# Mutating an antibody Fv against a response regulator

The binder covered a patch of helices and loops on a response regulator from Alphaproteobacteria, where nonpolar side chains lay among charged and polar ones. Every structure and every effect on binding described here came from computation, not experiment.

Target sequence: MTSALDRSLRILVAEDDAMIAFDVIDALAEFGCTASGPAATVKAALNKAEDPADQIDGALLDLDLRGERSYPVATALIRRNIPFAFTSGYGADAIEAAFRAYPCLLKPINRSDLLTVLRGFQTPADGADALNGLLCRKPDHTRGPEG

Starting heavy and light variable domains: VH: DVQLQESGPSLVKPSQTLSLTCSVTGDRIILFIWSWIRKFPGNRLEYMGYVMLLDETAYNPSLKSRISITRDTSKNQYYLDLNSVTTEDTATYYCANPMRNYWGQGTLVTVSA VL: DIVLTQSPATLSVTPGNSVSLSCRASQSVKGYLHWYQQKSHESPRLLIKYVSRRDSGIPSRFRGRGRGTRFRLSINSVETEDFGMYFCQQSYSNHQTFGGGTKLEIK

This is the structural model for those sequences.
Amino acid sequence: MTSALDRSLRILVAEDDAMIAFDVIDALAEFGCTASGPAATVKAALNKAEDPADQIDGALLDLDLRGERSYPVATALIRRNIPFAFTSGYGADAIEAAFRAYPCLLKPINRSDLLTVLRGFQTPADGADALNGLLCRKPDHTRGPEG
Amino acid sequence: DVQLQESGPSLVKPSQTLSLTCSVTGDRIILFIWSWIRKFPGNRLEYMGYVMLLDETAYNPSLKSRISITRDTSKNQYYLDLNSVTTEDTATYYCANPMRNYWGQGTLVTVSA
Amino acid sequence: DIVLTQSPATLSVTPGNSVSLSCRASQSVKGYLHWYQQKSHESPRLLIKYVSRRDSGIPSRFRGRGRGTRFRLSINSVETEDFGMYFCQQSYSNHQTFGGGTKLEIK
């Protein structure tokens, strides 16, 4: 167990791109975590999220898994009180309003942001403020000038 | 640290509505599922219900016509309303997320004329 | 409703001895079975989630077993701090329920 986290976490990785999934799993292992999955479809991810034998501490959910939104997986995790973050190749505008309060990592996922998410899974009080800063948002420089 | 604190009356008359507030600090209630649980005299626990994403609720069927659990995510609070109380509703009421081991201290509510 | 029946209602034990508490569900809860302890004047405390996973900080003398409808909580070498109420709880259904409890008391 590294000093970056207090304990090993088991993280569901729902990601349909094999290269991205392997990169995330490698980064998780570097932080002393293990992976459930990877799950490339909503159906596969739901099976993991709803399996009580798979003792998941948190999840990283690609917003889109082979053309399906991962919201049913997110709902299953909420019912189990399992924290999660979305991952997305594009900004928060793709996230439905009901789910915009959840943390989101913009791809490509950097290790500093991933560690922030993992700390939030481990220590909710400390992670709540840091997680509020992790939203899938377009850079502000794409906004036109006001006047 | 996450803290839950119940507030509301300790004495309610029969036929009135019992209204309790749970104030949560250290975590955002929008993120999880939040419950009310009560302990009767004689140490029996009853799961009353929960509220979660999109204000989805699930209630104990024995309470379904009398119970309402709501939340205000801007205040980080959630609420219990129990209508038409009787002396059989005398209990210690907990706000909780049991699976994350979050519990309030509990508040004793006595229903008495 | 999924009814959880705990037995025995009261269990008297001398510290140092081991005990086993039973929880039976009226239908399969598919591993969504959890155990809580409640001491006098305290809020409940999560002991074991999903049949056998101890929560953080729970001593190894607490062990959970079972599947389907039959579950047990074992406490090896009971300590004086272990006396109190024990409840099982299922979260398989949206209408979650607790068992009636087992009181663990000093013999």

Residues are numbered sequentially along each chain, without an antibody numbering scheme. Each variant was built from, and compared with, the best design so far.

## Heavy I to V at position 30 and N to Y at position 97

Together, these mutations were predicted to be very harmful. In the starting design, heavy I30 in CDR-H1 packed on target A101 and hydrogen-bonded through its backbone to Y102, while heavy N97 in CDR-H3 hydrogen-bonded to target N81. The variant had no reliable binding pose, and this pair alone could not show which mutation was responsible.

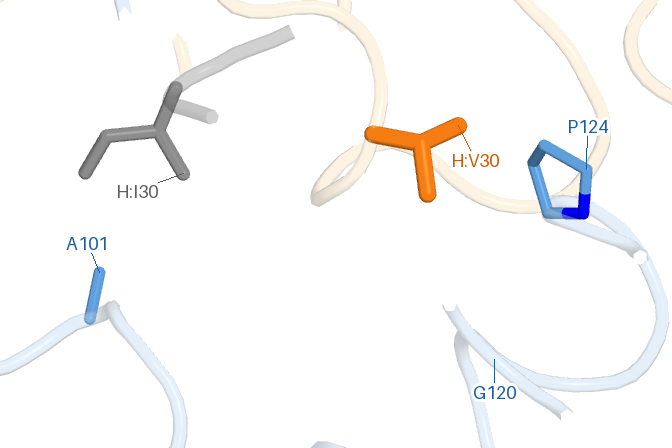
Heavy I to V at position 30, laid onto the earlier pose near target A101, G120 and P124, with the old side chain gray, the new one orange and target residues blue. In every panel, a dashed line is a polar contact in that particular model; the text follows the consensus of the predictions, so the two can differ.

## Heavy N to H at position 97

Histidine alone was predicted to be severely harmful, again leaving the pose uncertain. Although histidine can form hydrogen bonds, its ring may have been too bulky to replace the small amide facing target N81.

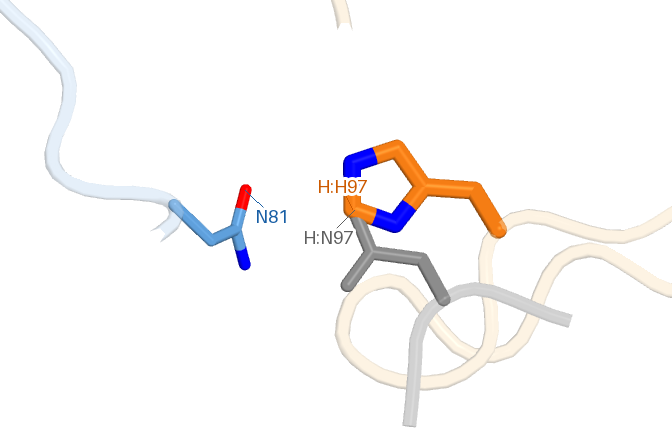
Heavy N to H at position 97, beside target N81.

## Heavy I to Y at position 33

This CDR-H1 mutation was also predicted to be very harmful. Isoleucine had only grazed target I78, R79 and N81, yet with tyrosine the complex could not be modelled convincingly. A lightly engaged position need not have room for a ring.

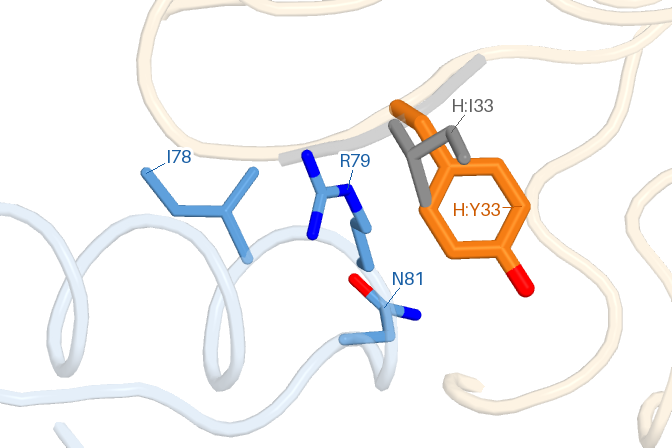
Heavy I to Y at position 33, near target I78, R79 and N81.

## Heavy L to V at position 53

Shortening this CDR-H2 residue was predicted to be helpful. Leucine had packed on target I78, F99 and Y102, whereas valine met I78, A98 and F99. Heavy L54 also reached F99, although heavy R100 lost its hydrogen bond to the target N81 backbone. The smaller side chain may have let the loop settle against this nonpolar patch. The variant became the best design so far.

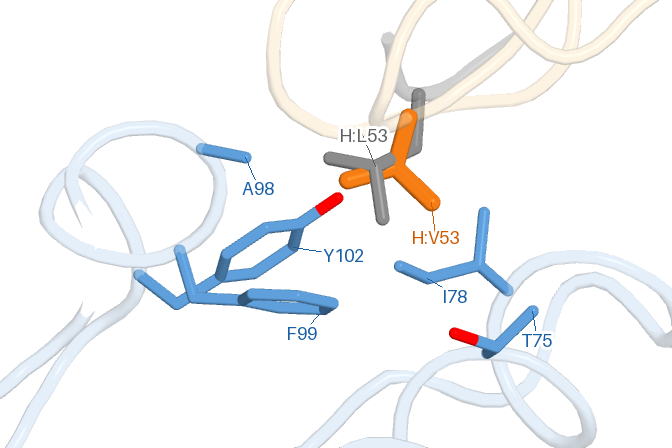
Heavy L to V at position 53, among target I78, A98, F99 and Y102.

## Heavy M to Y at position 52

Tyrosine here was predicted to be strongly harmful. Methionine, in CDR-H2, had lain against target I78 and R79, and no dependable pose emerged with its replacement. A rigid ring probably could not follow the path of that flexible chain.

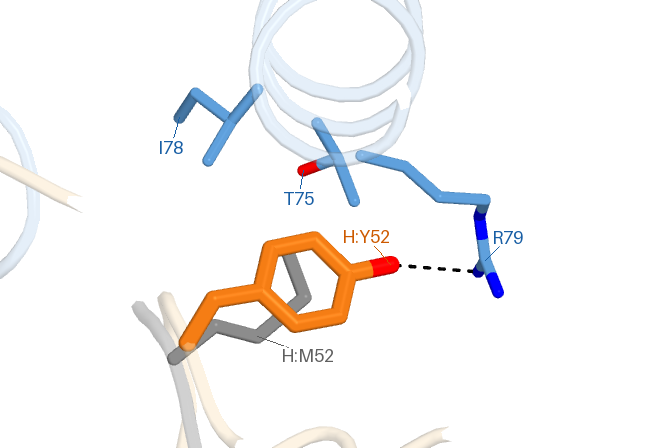
Heavy M to Y at position 52, by target T75, I78 and R79.

## Heavy V to L at position 53 and light N to S at position 94

The pair was predicted to be harmful. Leucine again contacted target Y102 in place of A98, and heavy L54 lost F99. In CDR-L3, serine gave up asparagine's faint contact with target R79. The result fitted a preference for valine at heavy 53, though the light mutation may have contributed.

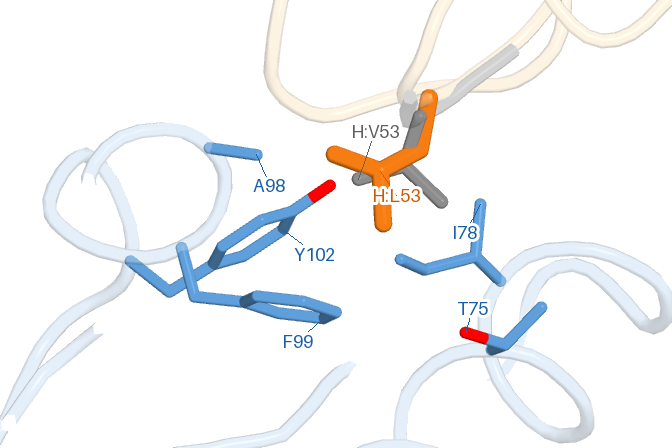
Heavy V to L at position 53, among target I78, A98, F99 and Y102.

## Heavy I to Q at position 33

Glutamine was predicted to be helpful and was carried forward. Isoleucine had by now been packing on target R79, and glutamine instead hydrogen-bonded to that residue's backbone. A slender, flexible side chain with a polar tip apparently suited this spot better than isoleucine or bulky tyrosine.

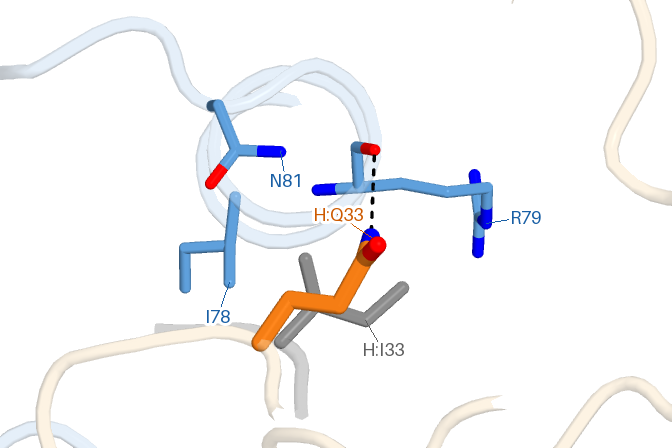
Heavy I to Q at position 33, near target I78, R79 and N81.

## Heavy M to L at position 52

This conservative mutation was predicted to be harmful. Leucine packed on target I78 and R79 just as methionine had, so the contacts did not explain the loss. Its branched shape may have fitted less closely.

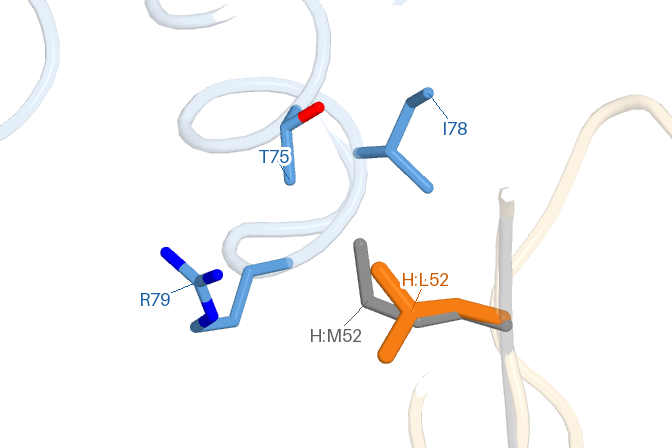
Heavy M to L at position 52, by target T75, I78 and R79.

## Heavy L to V at position 54

Valine at this CDR-H2 position was predicted to be harmless, with no clear gain, and was not kept. Its packing shifted from target A98 and F99 to F99 and Y102. Heavy F32 and Q33 gained contacts around target N81, while heavy V53 lost I78 and F99, so the changes may have cancelled out.

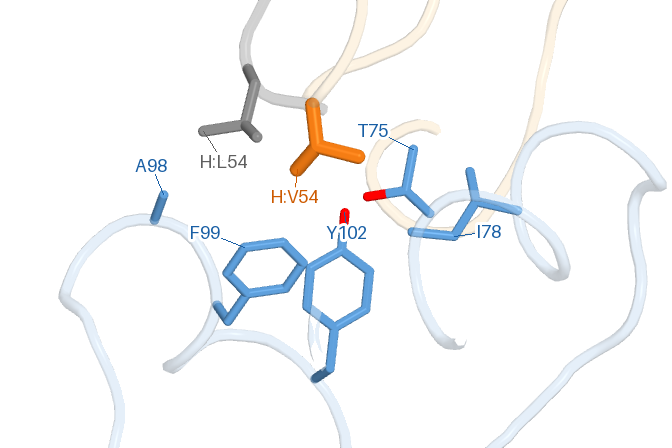
Heavy L to V at position 54, near target A98, F99 and Y102.

## Heavy M to I at position 52

Isoleucine was predicted to be harmful. It held target I78 but lost R79, and new packing of heavy V53 on target A98 did not compensate. Like leucine, it seemed to lack methionine's unbranched reach.

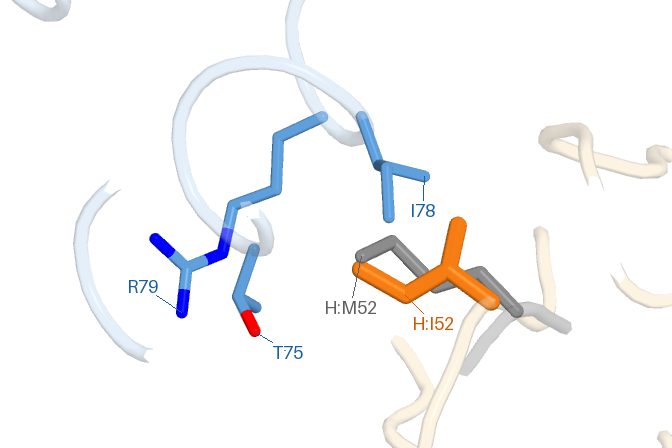
Heavy M to I at position 52, by target T75, I78 and R79.

## Heavy I to T at position 30

The switch to threonine was predicted to be very harmful. Packing on target A101 and the backbone hydrogen bond to Y102 gave way to glancing contact, even though heavy F32 now bonded to Y102 and heavy V53 reached A98. A hydroxyl was probably ill suited to this nonpolar contact.

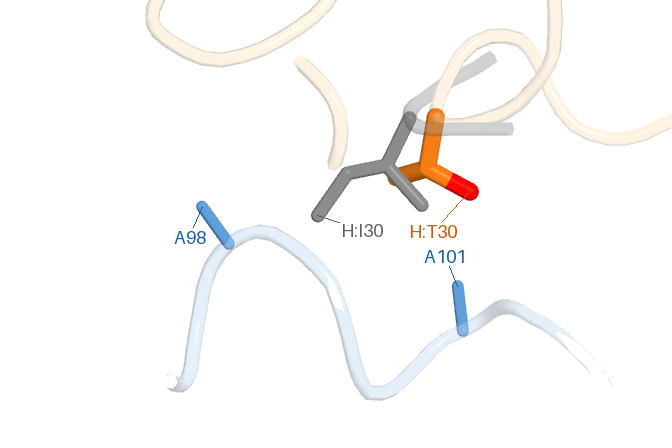
Heavy I to T at position 30, near target A98 and A101.

## Heavy M to H at position 52

Histidine was predicted to be severely harmful. Methionine's packing on target I78 and R79 was replaced by no credible pose. Both rings tried here thus fared worse than both branched chains, suggesting a narrow space.

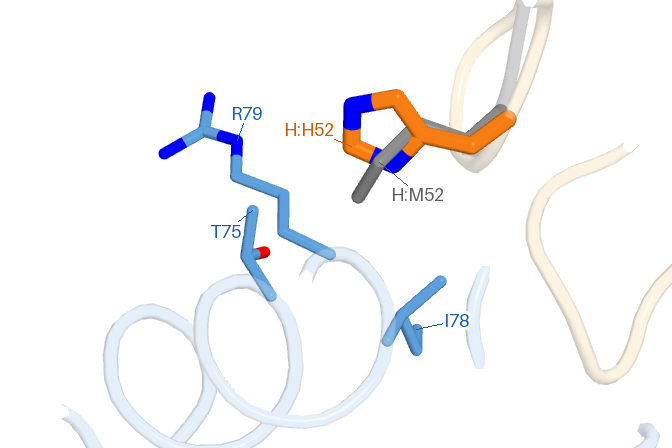
Heavy M to H at position 52, by target T75, I78 and R79.

## Heavy L to R at position 31 and light S to P at position 93

This combination was predicted to be helpful, and both mutations entered the best design so far. In CDR-H1, leucine had contacted target A101 and Y102, whereas the longer arginine hydrogen-bonded to the G120 backbone. Heavy I30 gained packing on target Y102, and heavy F32 on N81 and P83. Light 93, in CDR-L3, had no lasting target contact before or after. Arginine offered the more visible explanation, but proline could have helped by stiffening its loop, and neither was tested alone.

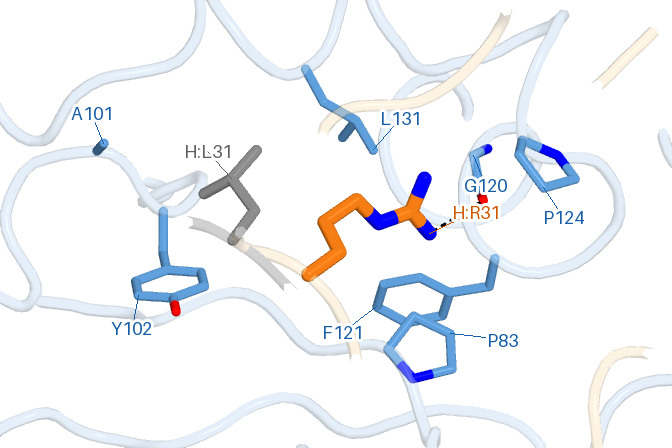
Heavy L to R at position 31, near target A101, Y102 and G120.

## Heavy R to S at position 31 and light K to M at position 30

These two were predicted to be very harmful. Serine bonded to the backbone of target A98 instead of G120. In CDR-L1, lysine had only brushed target P52, while methionine packed on A53 and made a backbone hydrogen bond to Q55. The new partners suggested a shifted binder, which could not be attributed to either mutation alone.

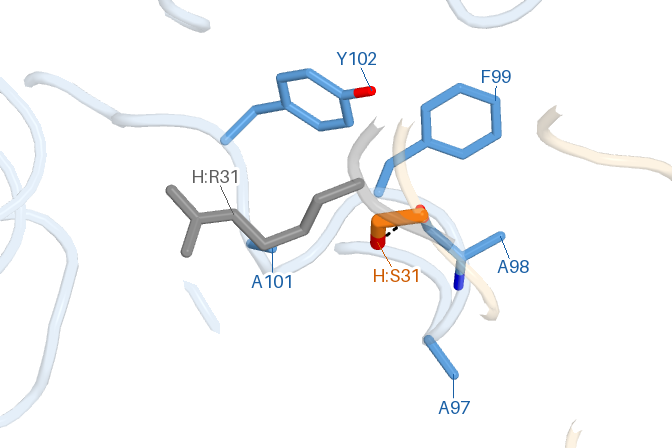
Heavy R to S at position 31, with the old binder laid onto the new pose, near target A98, A101 and Y102.

## Heavy G to L at position 26 and R to S at position 31

This pairing was likewise predicted to be strongly harmful. Leucine lost glycine's backbone-to-backbone hydrogen bond with target A125 and scarcely reached A128. Serine lost target G120 and only skimmed Y102. Heavy F32 lost its packing and heavy Q33 its bond to target N81, despite some gains elsewhere. Serine's short reach was a plausible cause in both variants containing it, but it was never isolated.

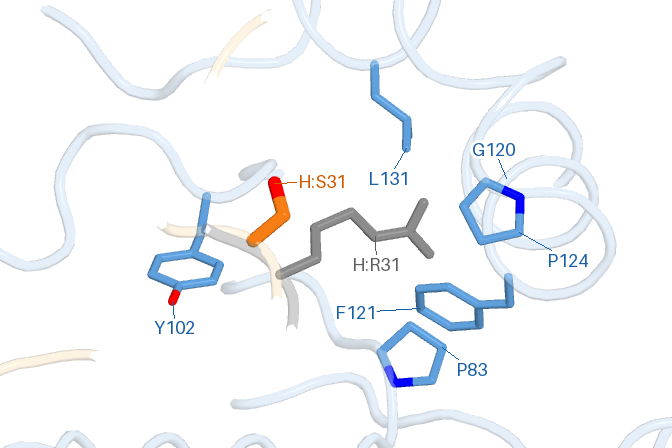
Heavy R to S at position 31, near target Y102, G120 and P124.

## Heavy I to V at position 30

On its own, valine was predicted to be harmless, but it brought no benefit and was not retained. It preserved the packing on target A101 and Y102 and the backbone hydrogen bond. Valine and threonine are similar in shape, so polarity probably explained threonine's penalty. The result also pointed toward heavy Y97 as the problem in the first variant, although the background had since changed.

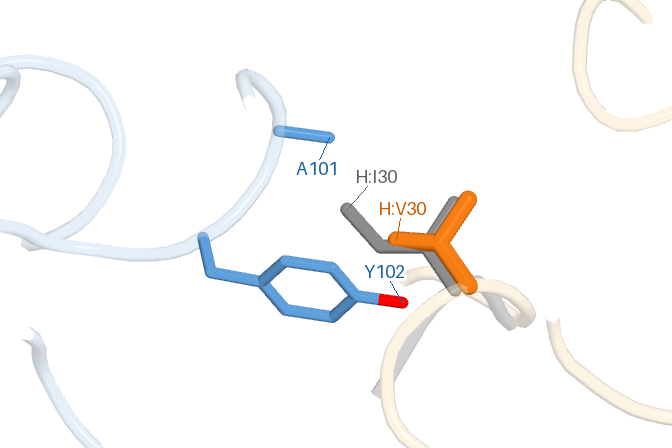
Heavy I to V at position 30, against target A101 and Y102.

## Light R to T at position 53

This CDR-L2 mutation was predicted to be neutral and was left out. Arginine had packed on target Q55 and formed a salt bridge with D57, but also sat near the positive R7. Threonine kept only marginal contact with Q55. Losing an attraction and a repulsion together may have balanced out.

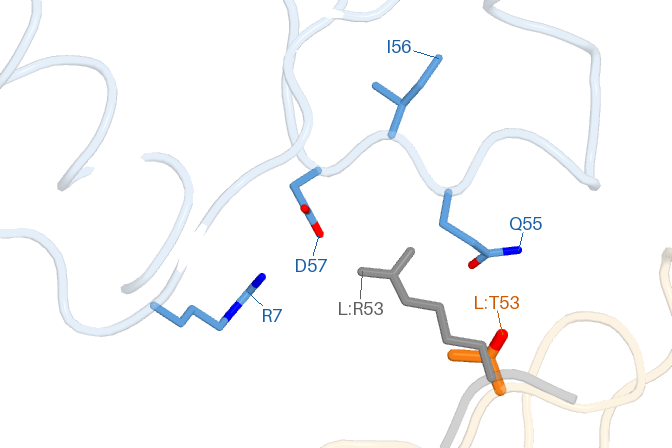
Light R to T at position 53, near target R7, Q55 and D57.

## What this target wants from a binder

The best design overall carried heavy L to R at position 31, I to Q at position 33 and L to V at position 53, plus light S to P at position 93. It was predicted to bind far better than the start, with a confidently modelled interface.

Final sequences: VH: DVQLQESGPSLVKPSQTLSLTCSVTGDRIIRFQWSWIRKFPGNRLEYMGYVMVLDETAYNPSLKSRISITRDTSKNQYYLDLNSVTTEDTATYYCANPMRNYWGQGTLVTVSA VL: DIVLTQSPATLSVTPGNSVSLSCRASQSVKGYLHWYQQKSHESPRLLIKYVSRRDSGIPSRFRGRGRGTRFRLSINSVETEDFGMYFCQQSYPNHQTFGGGTKLEIK

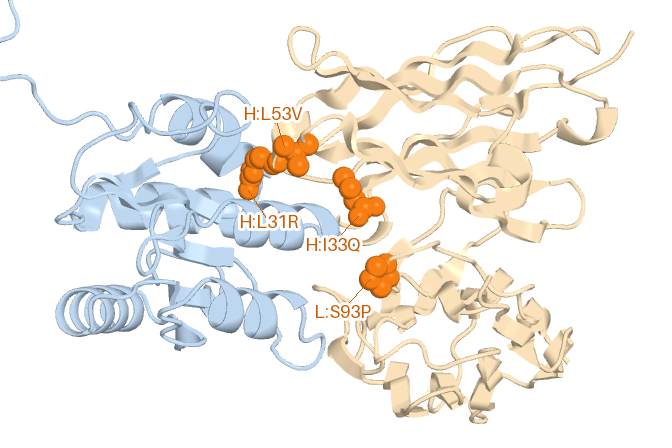
The final complex, with the target pale blue, the binder pale orange and side chains that differ from the start as orange spheres.

The predictions favored nonpolar heavy-chain residues against target I78 and the stretch from A98 to Y102: isoleucine or valine at 30, flexible methionine at 52, compact valine at 53, and leucine or valine at 54. They also favored polar groups that reached hydrogen-bonding partners: heavy Q33 to the target R79 backbone, heavy N97 to N81 and, less certainly, heavy R31 to the G120 backbone.

Heavy R28 on target A101 and N132, the heavy E56 salt bridge with R79, and light Y32 and Y50 around target P52 also supported the modelled interface, but were never varied. The salt bridge from light 53 appeared dispensable.

The predictions argued against rings at heavy 33, 52 and 97, branching at heavy 52 and polar threonine at heavy 30. Serine at heavy 31 and leucine at heavy 26 looked risky, though each was tried only alongside another mutation.